Researcher: A glycine in an exposed loop offers its backbone at this site on 2-iminobutanoate/2-iminopropanoate deaminase from teleost fish.

The target sequence is: MFDQGLVLQFSELTERTKVKSFSVGQRGPSIAGNRVRSTSSWLIMASIRRQIIYTPKAPVRQGIYSQAVIVDRTMYISGQLGMDVASGKLVDGGVQAQAKQALINIGEILKAAGCDYSNVVKTTVLLADINDFNNVNEVYKTFFSSKFPARAAYQVAALPRGGLVEIEAIAVLGPLSDS

The starting nanobody is: QVQLQESGGGLVQPGGSLRLSCAASGFTFSDYNMYWVRQAPEKGLEWVSTIFPDGSRTYYKDSVKGRFTVSRDNAKNTLYLQMNSLKPEDAAQYYCAKPASKSDYYPFSPYGLAYRGQGTQVTVSS

Co-folded model of the target and the binder:
Amino acid sequence: MFDQGLVLQFSELTERTKVKSFSVGQRGPSIAGNRVRSTSSWLIMASIRRQIIYTPKAPVRQGIYSQAVIVDRTMYISGQLGMDVASGKLVDGGVQAQAKQALINIGEILKAAGCDYSNVVKTTVLLADINDFNNVNEVYKTFFSSKFPARAAYQVAALPRGGLVEIEAIAVLGPLSDS
Amino acid sequence: QVQLQESGGGLVQPGGSLRLSCAASGFTFSDYNMYWVRQAPEKGLEWVSTIFPDGSRTYYKDSVKGRFTVSRDNAKNTLYLQMNSLKPEDAAQYYCAKPASKSDYYPFSPYGLAYRGQGTQVTVSS
């Protein structure tokens, strides 16, 4: 029997082929004159840039949400289940296999934005059962090193697709230095 | 030397039950996740079940959930699979499997299943 919406969402995903970038205005910062590209007036407060990130190498339900959204230098990454992109199904093996695949999917989204796990500053780990927390941590620590993101973790009533774990992340683009 | 020996397979009618056993030796059994996997002639190797080292967590392929129960007895170094309400599609060679290391999380990862036994045949016929 057909699973709820998966096939439809998967086929819609495969129609999206590129990362869209969005720039505001025709101008850089200018207080006076025309050193910027356009007519313009001083419009540096006119709008805030939003960039939608897409990659065919990570899951998404097209028409409902973006894999990630960048505003300024902050990247908001959608919650990732342990879904294999090619099959459209949760990976076999249990919670640790699903956690690994969820973090791999996050990594593909990071790569599409030109960054990696070292740019992640916040994660949220959603669990179908809190008793899986320590076992998920064993996987999690193989993706993040000594400069770990801030984290929340908690049990939810249910996850989409019957998932055992879902991980979302916030990343900050550009080189980070530590004090 | 890691050794895994499955037993308890056989011929059953649809709706019947079997209990598989896997005797383990040559490693500290209680330190490892253990897996049941199966292979039908035309389907390749398929994950069935995972159990954590202390038995506290178990996971199942959706098609067997509610019908199969994995368990372990760490004092006897033995892994079990209770199979109830057997269906023709459950017919396969069943293997227990040990991962290569304690940090291997997927029975078919790029590092593979390091060890499995010779298997035990489950046949379901009308």

Modeller: All structures here, and all verdicts on binding, are computed rather than measured. Residues belong to the binder unless I assign them to the target.

Researcher: Do Tyr35→Leu, Thr50→His and Tyr106→Asn together improve binding, or are they a liability?

Modeller: Tyr35 in CDR1 grazes target Gly93, Thr50 in CDR2 hydrogen-bonds to that glycine's backbone, and Tyr106 in CDR3 rests against target Asp92 and Ala97. The combination is a predicted liability. No reliable pose emerges, and no single change can be blamed.

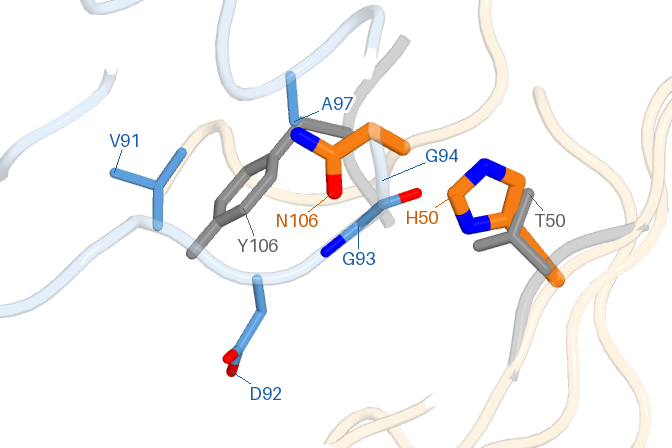
Tyr106→Asn and Thr50→His are overlaid near target Asp92, Gly93 and Ala97, with old side chains gray, new ones orange and target residues blue. Throughout, dashed lines are the polar contacts of just the one model drawn; the text counts only contacts that most of the models share.

Researcher: Is the binder worse after Arg57→Gln, Tyr106→Pro and Pro107→Ala?

Modeller: Arg57 in CDR2 forms salt bridges with target Asp129 and Asp132 and touches target Asn131. Tyr106 and Pro107 cover target Asp92, Gly93 and Ala97. Yes, it is predicted to bind worse, with no dependable pose. Losing the charge may contribute.

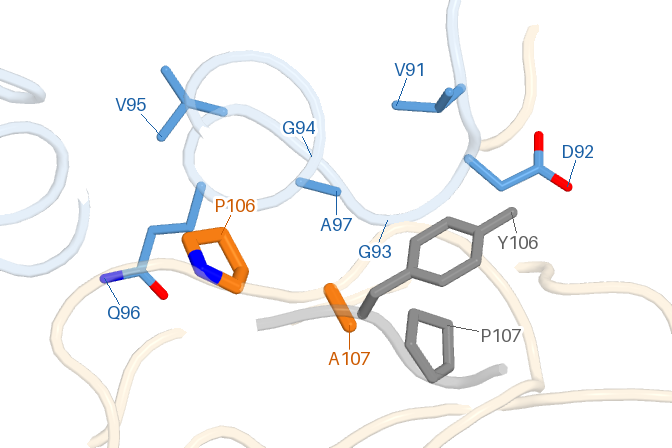
Tyr106→Pro and Pro107→Ala are overlaid near target Asp92, Gly93 and Ala97.

Researcher: Has binding improved in the variant with Thr50→Asn, Phe52→Asn and Tyr106→Arg?

Modeller: Phe52 in CDR2 lies against target Gln96 and Asn135, while Thr50 and Tyr106 meet target Asp92, Gly93 and Ala97. Yes, predicted binding has improved, making this the working design. Asn50 keeps the backbone bond, Asn52 grazes target Asn135, and Arg106 brushes target Val91, Asp92, Ala97 and Gln101. Framework Lys61 loses its salt bridge to target Asp92. These contacts don't explain the gain.

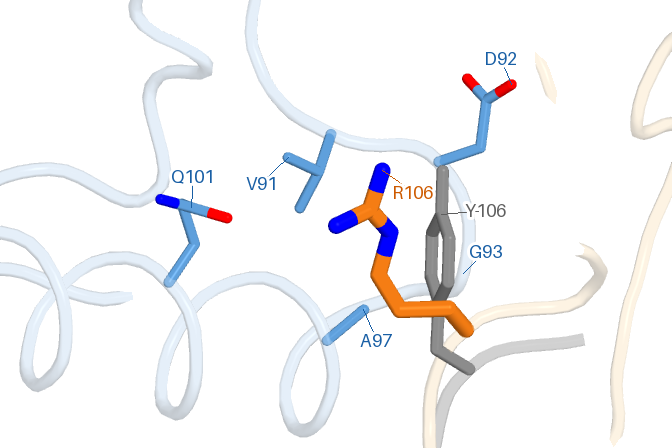
Tyr106→Arg is shown with target Val91, Asp92, Ala97 and Gln101.

Researcher: If the binder carried Tyr105→Leu, would binding get stronger?

Modeller: Tyr105 in CDR3 sits against target Gln96 and Val139, both in helices. No, predicted binding would weaken sharply. The pose is uncertain, but leucine probably cannot span the surface that the ring covers.

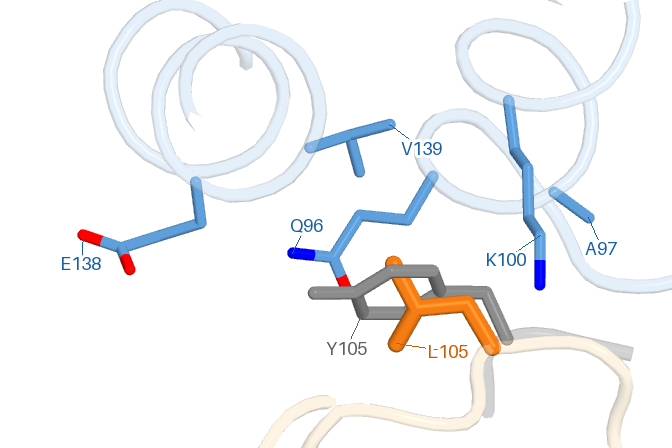
Tyr105→Leu is overlaid near target Gln96 and Val139.

Researcher: After Arg57→Ala, does the binder attach better?

Modeller: Arg57 pairs with target Asp129 and Asp132. No, it is expected to attach far less well. No convincing pose remains, presumably because alanine offers those carboxylates neither charge nor reach.

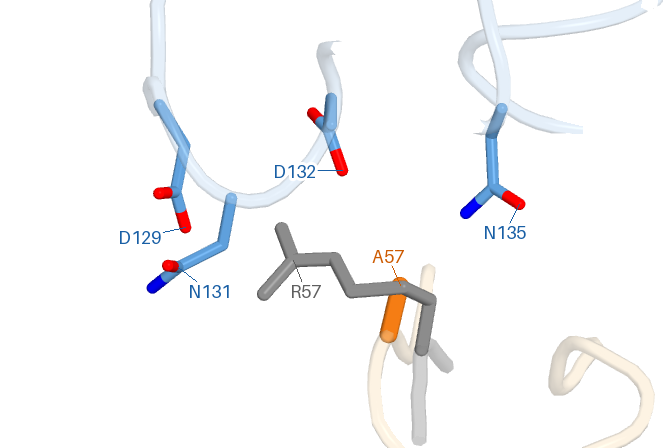
Arg57→Ala is shown with target Asp129, Asn131 and Asp132.

Researcher: Does Phe108→Leu help or hinder?

Modeller: Phe108 in CDR3 only skims target Asp92. The change improves predicted binding and joins the working design. Leucine skims the same residue, so the contacts leave the gain unexplained.

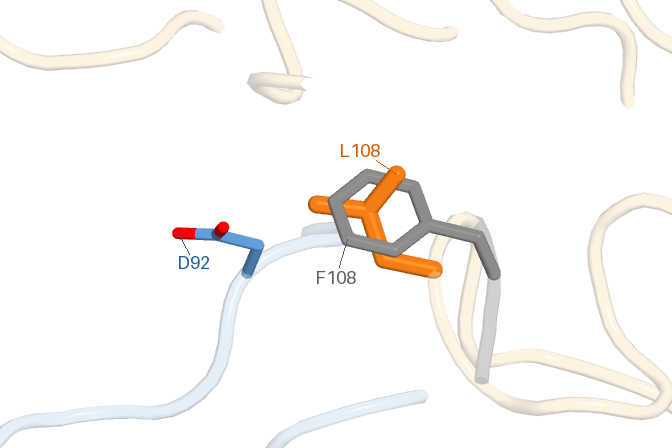
Phe108→Leu is shown beside target Asp92.

Researcher: Is the binder worse than the working design after Arg106→Leu?

Modeller: Arg106 now hydrogen-bonds to target Gln101. Yes, modelled binding is worse. Leucine settles against target Val91, Ala97 and Lys100, but that packing apparently doesn't make up for losing a charged, polar group.

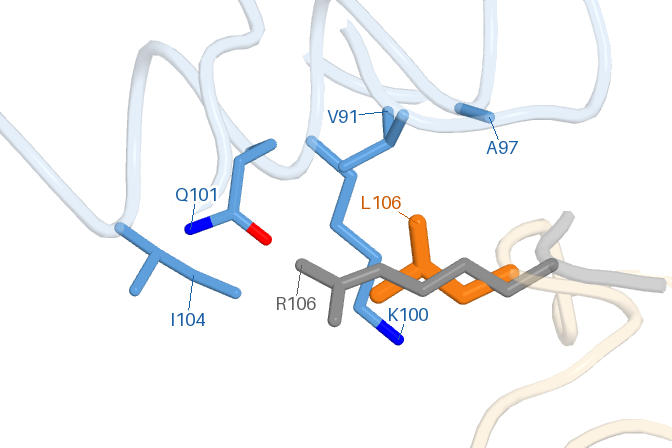
Arg106→Leu is shown with target Val91, Ala97, Lys100 and Gln101.

Researcher: Does the Arg57→Met variant show improved binding?

Modeller: Arg57 bridges the two target aspartates and leans on target Asn131. No, predicted binding has declined steeply, leaving no trustworthy pose. Methionine is long but neutral, which suggests that length alone is insufficient.

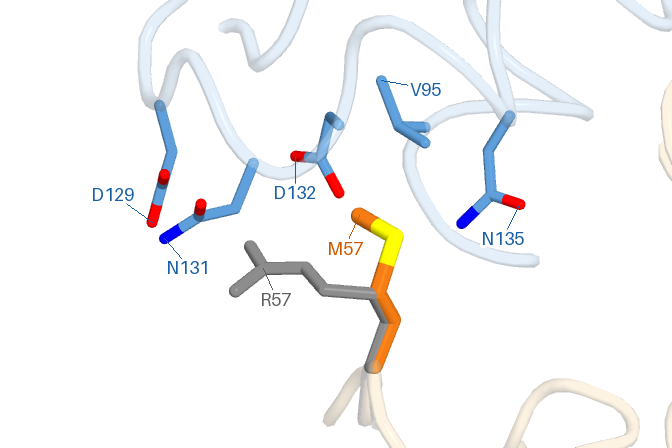
Arg57→Met is overlaid near target Asp129, Asn131 and Asp132.

Researcher: Would Asn33→Phe, Arg57→Gln and Arg106→Tyr strengthen binding?

Modeller: Asn33 in CDR1 hydrogen-bonds to target Gln96, Arg106 does so to target Gln101, and Arg57 holds its salt bridges. No, computed binding would weaken greatly. The pose is unresolved, and any of these polar losses could contribute.

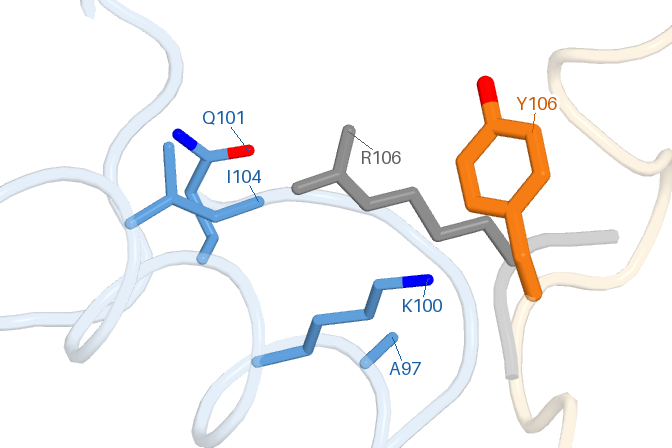
Arg106→Tyr is overlaid near target Ala97, Lys100 and Gln101.

Researcher: Does it attach better after Arg57→Gly, Tyr105→Trp and Leu108→Glu?

Modeller: Arg57 engages the target aspartates, Tyr105 contacts target Gln96, Ala97 and Val139, and Leu108 grazes target Asp92. No, it is predicted to attach far less well, without a settled pose. Removing a positive charge and adding a negative one may suit this acidic site poorly, though the effects aren't separable.

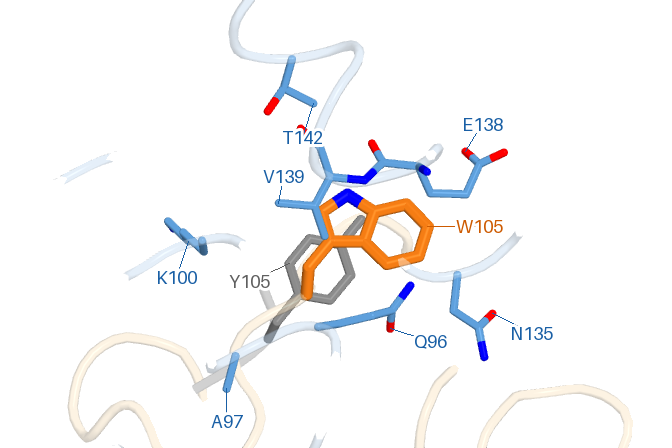
Tyr105→Trp is overlaid near target Gln96, Ala97 and Val139.

Researcher: Is Asn50→Asp an improvement or a liability?

Modeller: Asn50 nestles against target Gly93 and bonds to its backbone. The change is a severe predicted liability, with no reliable pose. Aspartate has a similar shape, so the likely trouble is its negative charge or its side chain's inability to donate a hydrogen bond.

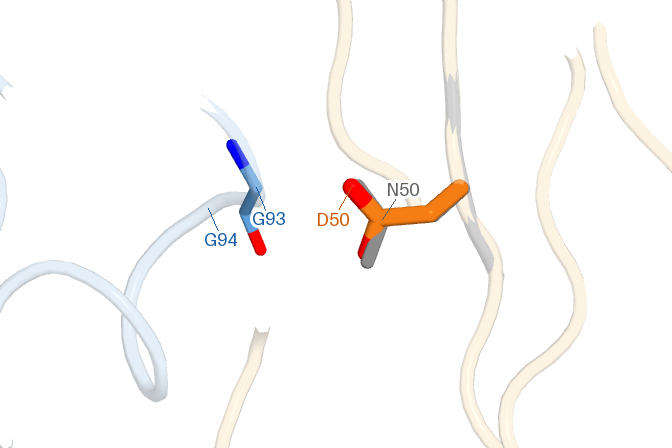
Asn50→Asp is overlaid near target Gly93 and Gly94.

Researcher: Is the binder worse after Asn50→Thr?

Modeller: This replaces the same amide against target Gly93. No, it is predicted to bind far better, so the starting threonine returns to the working design. It keeps the backbone bond with less packing, while Arg106 loses its bond to target Gln101. A compact hydroxyl side chain may fit this loop more easily.

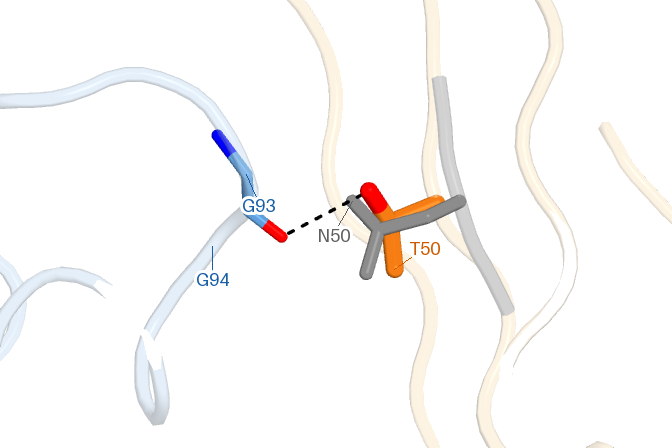
Asn50→Thr is shown with target Gly93 and Gly94.

Researcher: Has binding improved with Ser101→Asp?

Modeller: Ser101 in CDR3 makes no consistent contact with the target. No, modelled binding has declined greatly, and the pose is uncertain. Contacts don't explain this, though the charge might disturb CDR3's shape or repel the acidic site.

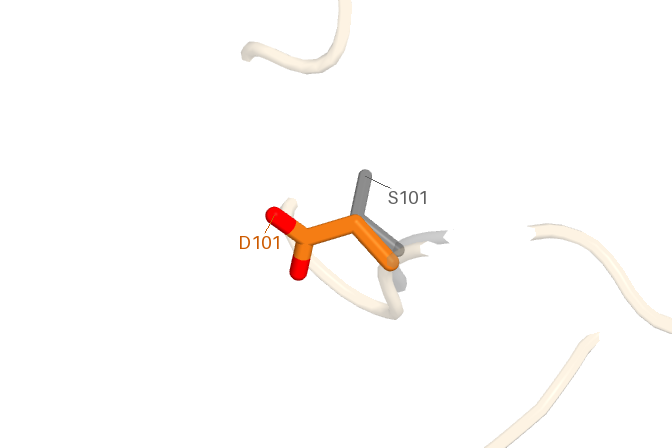
Ser101→Asp is overlaid with no target residue near enough to draw.

Researcher: With Arg57→Lys, Tyr105→Phe and Leu108→Val, would binding get stronger?

Modeller: Arg57 has its salt bridges, Tyr105 now covers target Gln96, Ala97, Lys100 and Val139, and Leu108 brushes target Asp92. No, predicted binding would be much weaker, with no dependable pose. Arginine's forked tip or tyrosine's hydroxyl may matter, but this variant isolates neither.

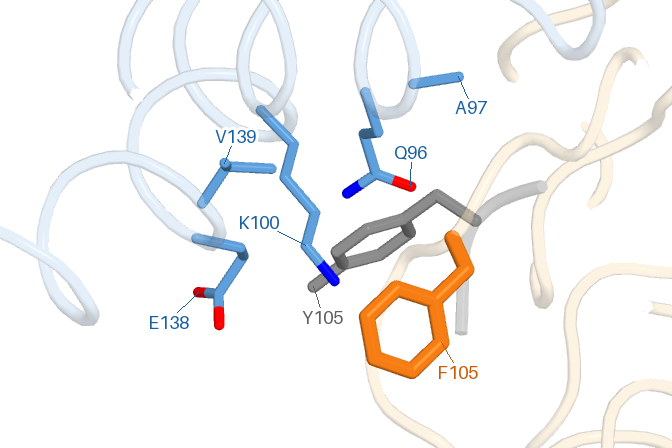
Tyr105→Phe is overlaid near target Gln96, Ala97, Lys100 and Val139.

Researcher: After Arg106→Met, Pro107→Ala and Leu108→Met, does it attach better?

Modeller: Arg106 now lacks a steady partner, Pro107 presses against target Asp92 and Gly93, and Leu108 skims that aspartate. No, it is expected to attach far less well. No clear pose emerges. Losing proline's rigidity is one possible cause.

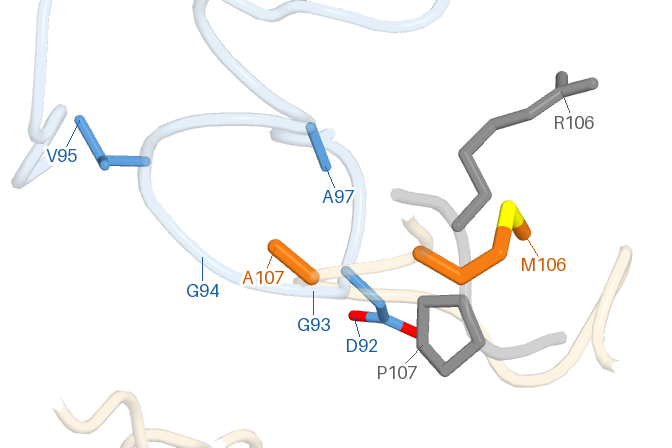
Arg106→Met and Pro107→Ala are overlaid near target Asp92, Gly93 and Ala97.

Researcher: Does Pro107→Asn alone improve binding or harm it?

Modeller: The proline ring rests on target Asp92 and Gly93. The change badly harms predicted binding. The pose shifts, Asn107 only grazes target Val91 and Asp92, and Tyr105 loses contact with target Ala97. Proline probably both fits the target loop and braces CDR3.

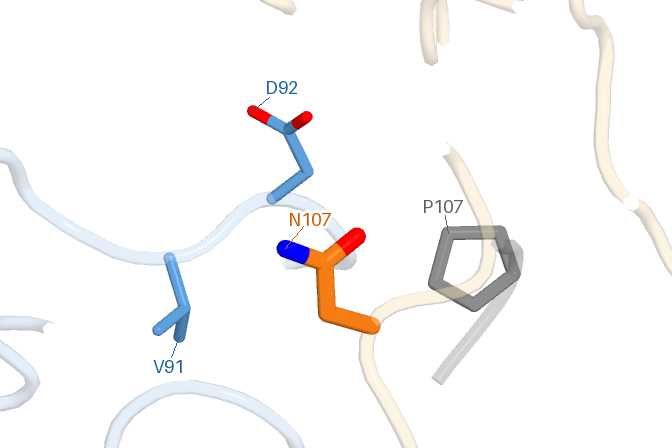
Pro107→Asn is shown near target Val91 and Asp92, with the old binder laid onto the new pose.

Researcher: Is the binder worse after Tyr59→Leu?

Modeller: Tyr59 in CDR2 lies against target Gly94, Val95, Asp132 and Leu164, and hydrogen-bonds to that aspartate. Yes, predicted binding is far worse, with no credible pose. Leucine lacks both the broad ring and the hydroxyl, and either loss could matter.

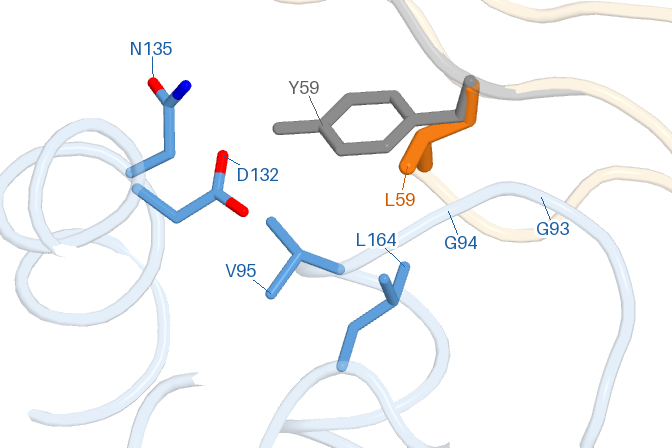
Tyr59→Leu is overlaid near target Gly94, Val95, Asp132 and Leu164.

Researcher: Which design ranks highest overall?

Modeller: The one carrying Phe52→Asn, Tyr106→Arg and Phe108→Leu. It is predicted to bind far better than the start, with a confidently modelled interface.

Its sequence is: QVQLQESGGGLVQPGGSLRLSCAASGFTFSDYNMYWVRQAPEKGLEWVSTINPDGSRTYYKDSVKGRFTVSRDNAKNTLYLQMNSLKPEDAAQYYCAKPASKSDYRPLSPYGLAYRGQGTQVTVSS

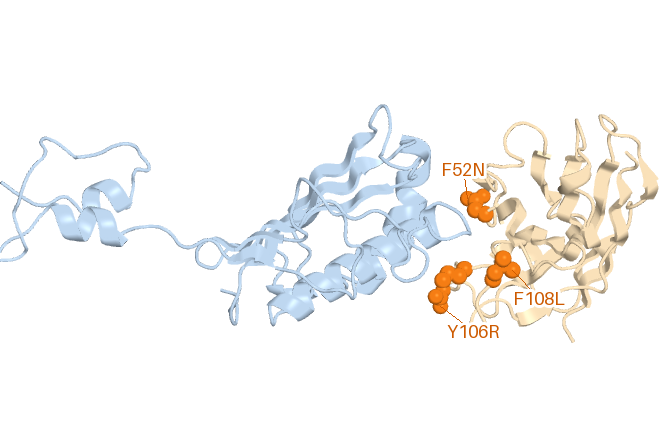
The final complex has the target pale blue, the binder pale orange and side chains that differ from the start as orange spheres.

Researcher: What does this target want from a binder?

Modeller: The predictions favor Arg57's positive charge at target Asp129 and Asp132, Tyr59's ring and hydroxyl beside it, and Tyr105's ring across the target helices. At the target loop around Gly93, they favor a small hydrogen-bonding Thr50 and a rigid Pro107. Framework Trp47 also covers that loop, and Asn33 bonds to target Gln96, though neither is varied alone.

At the edges, they prefer arginine to leucine at binder position 106, and leucine to phenylalanine at 108. They argue against aspartate at 50 or 101, a neutral residue at 57, leucine at 59 or 105, and replacing Pro107.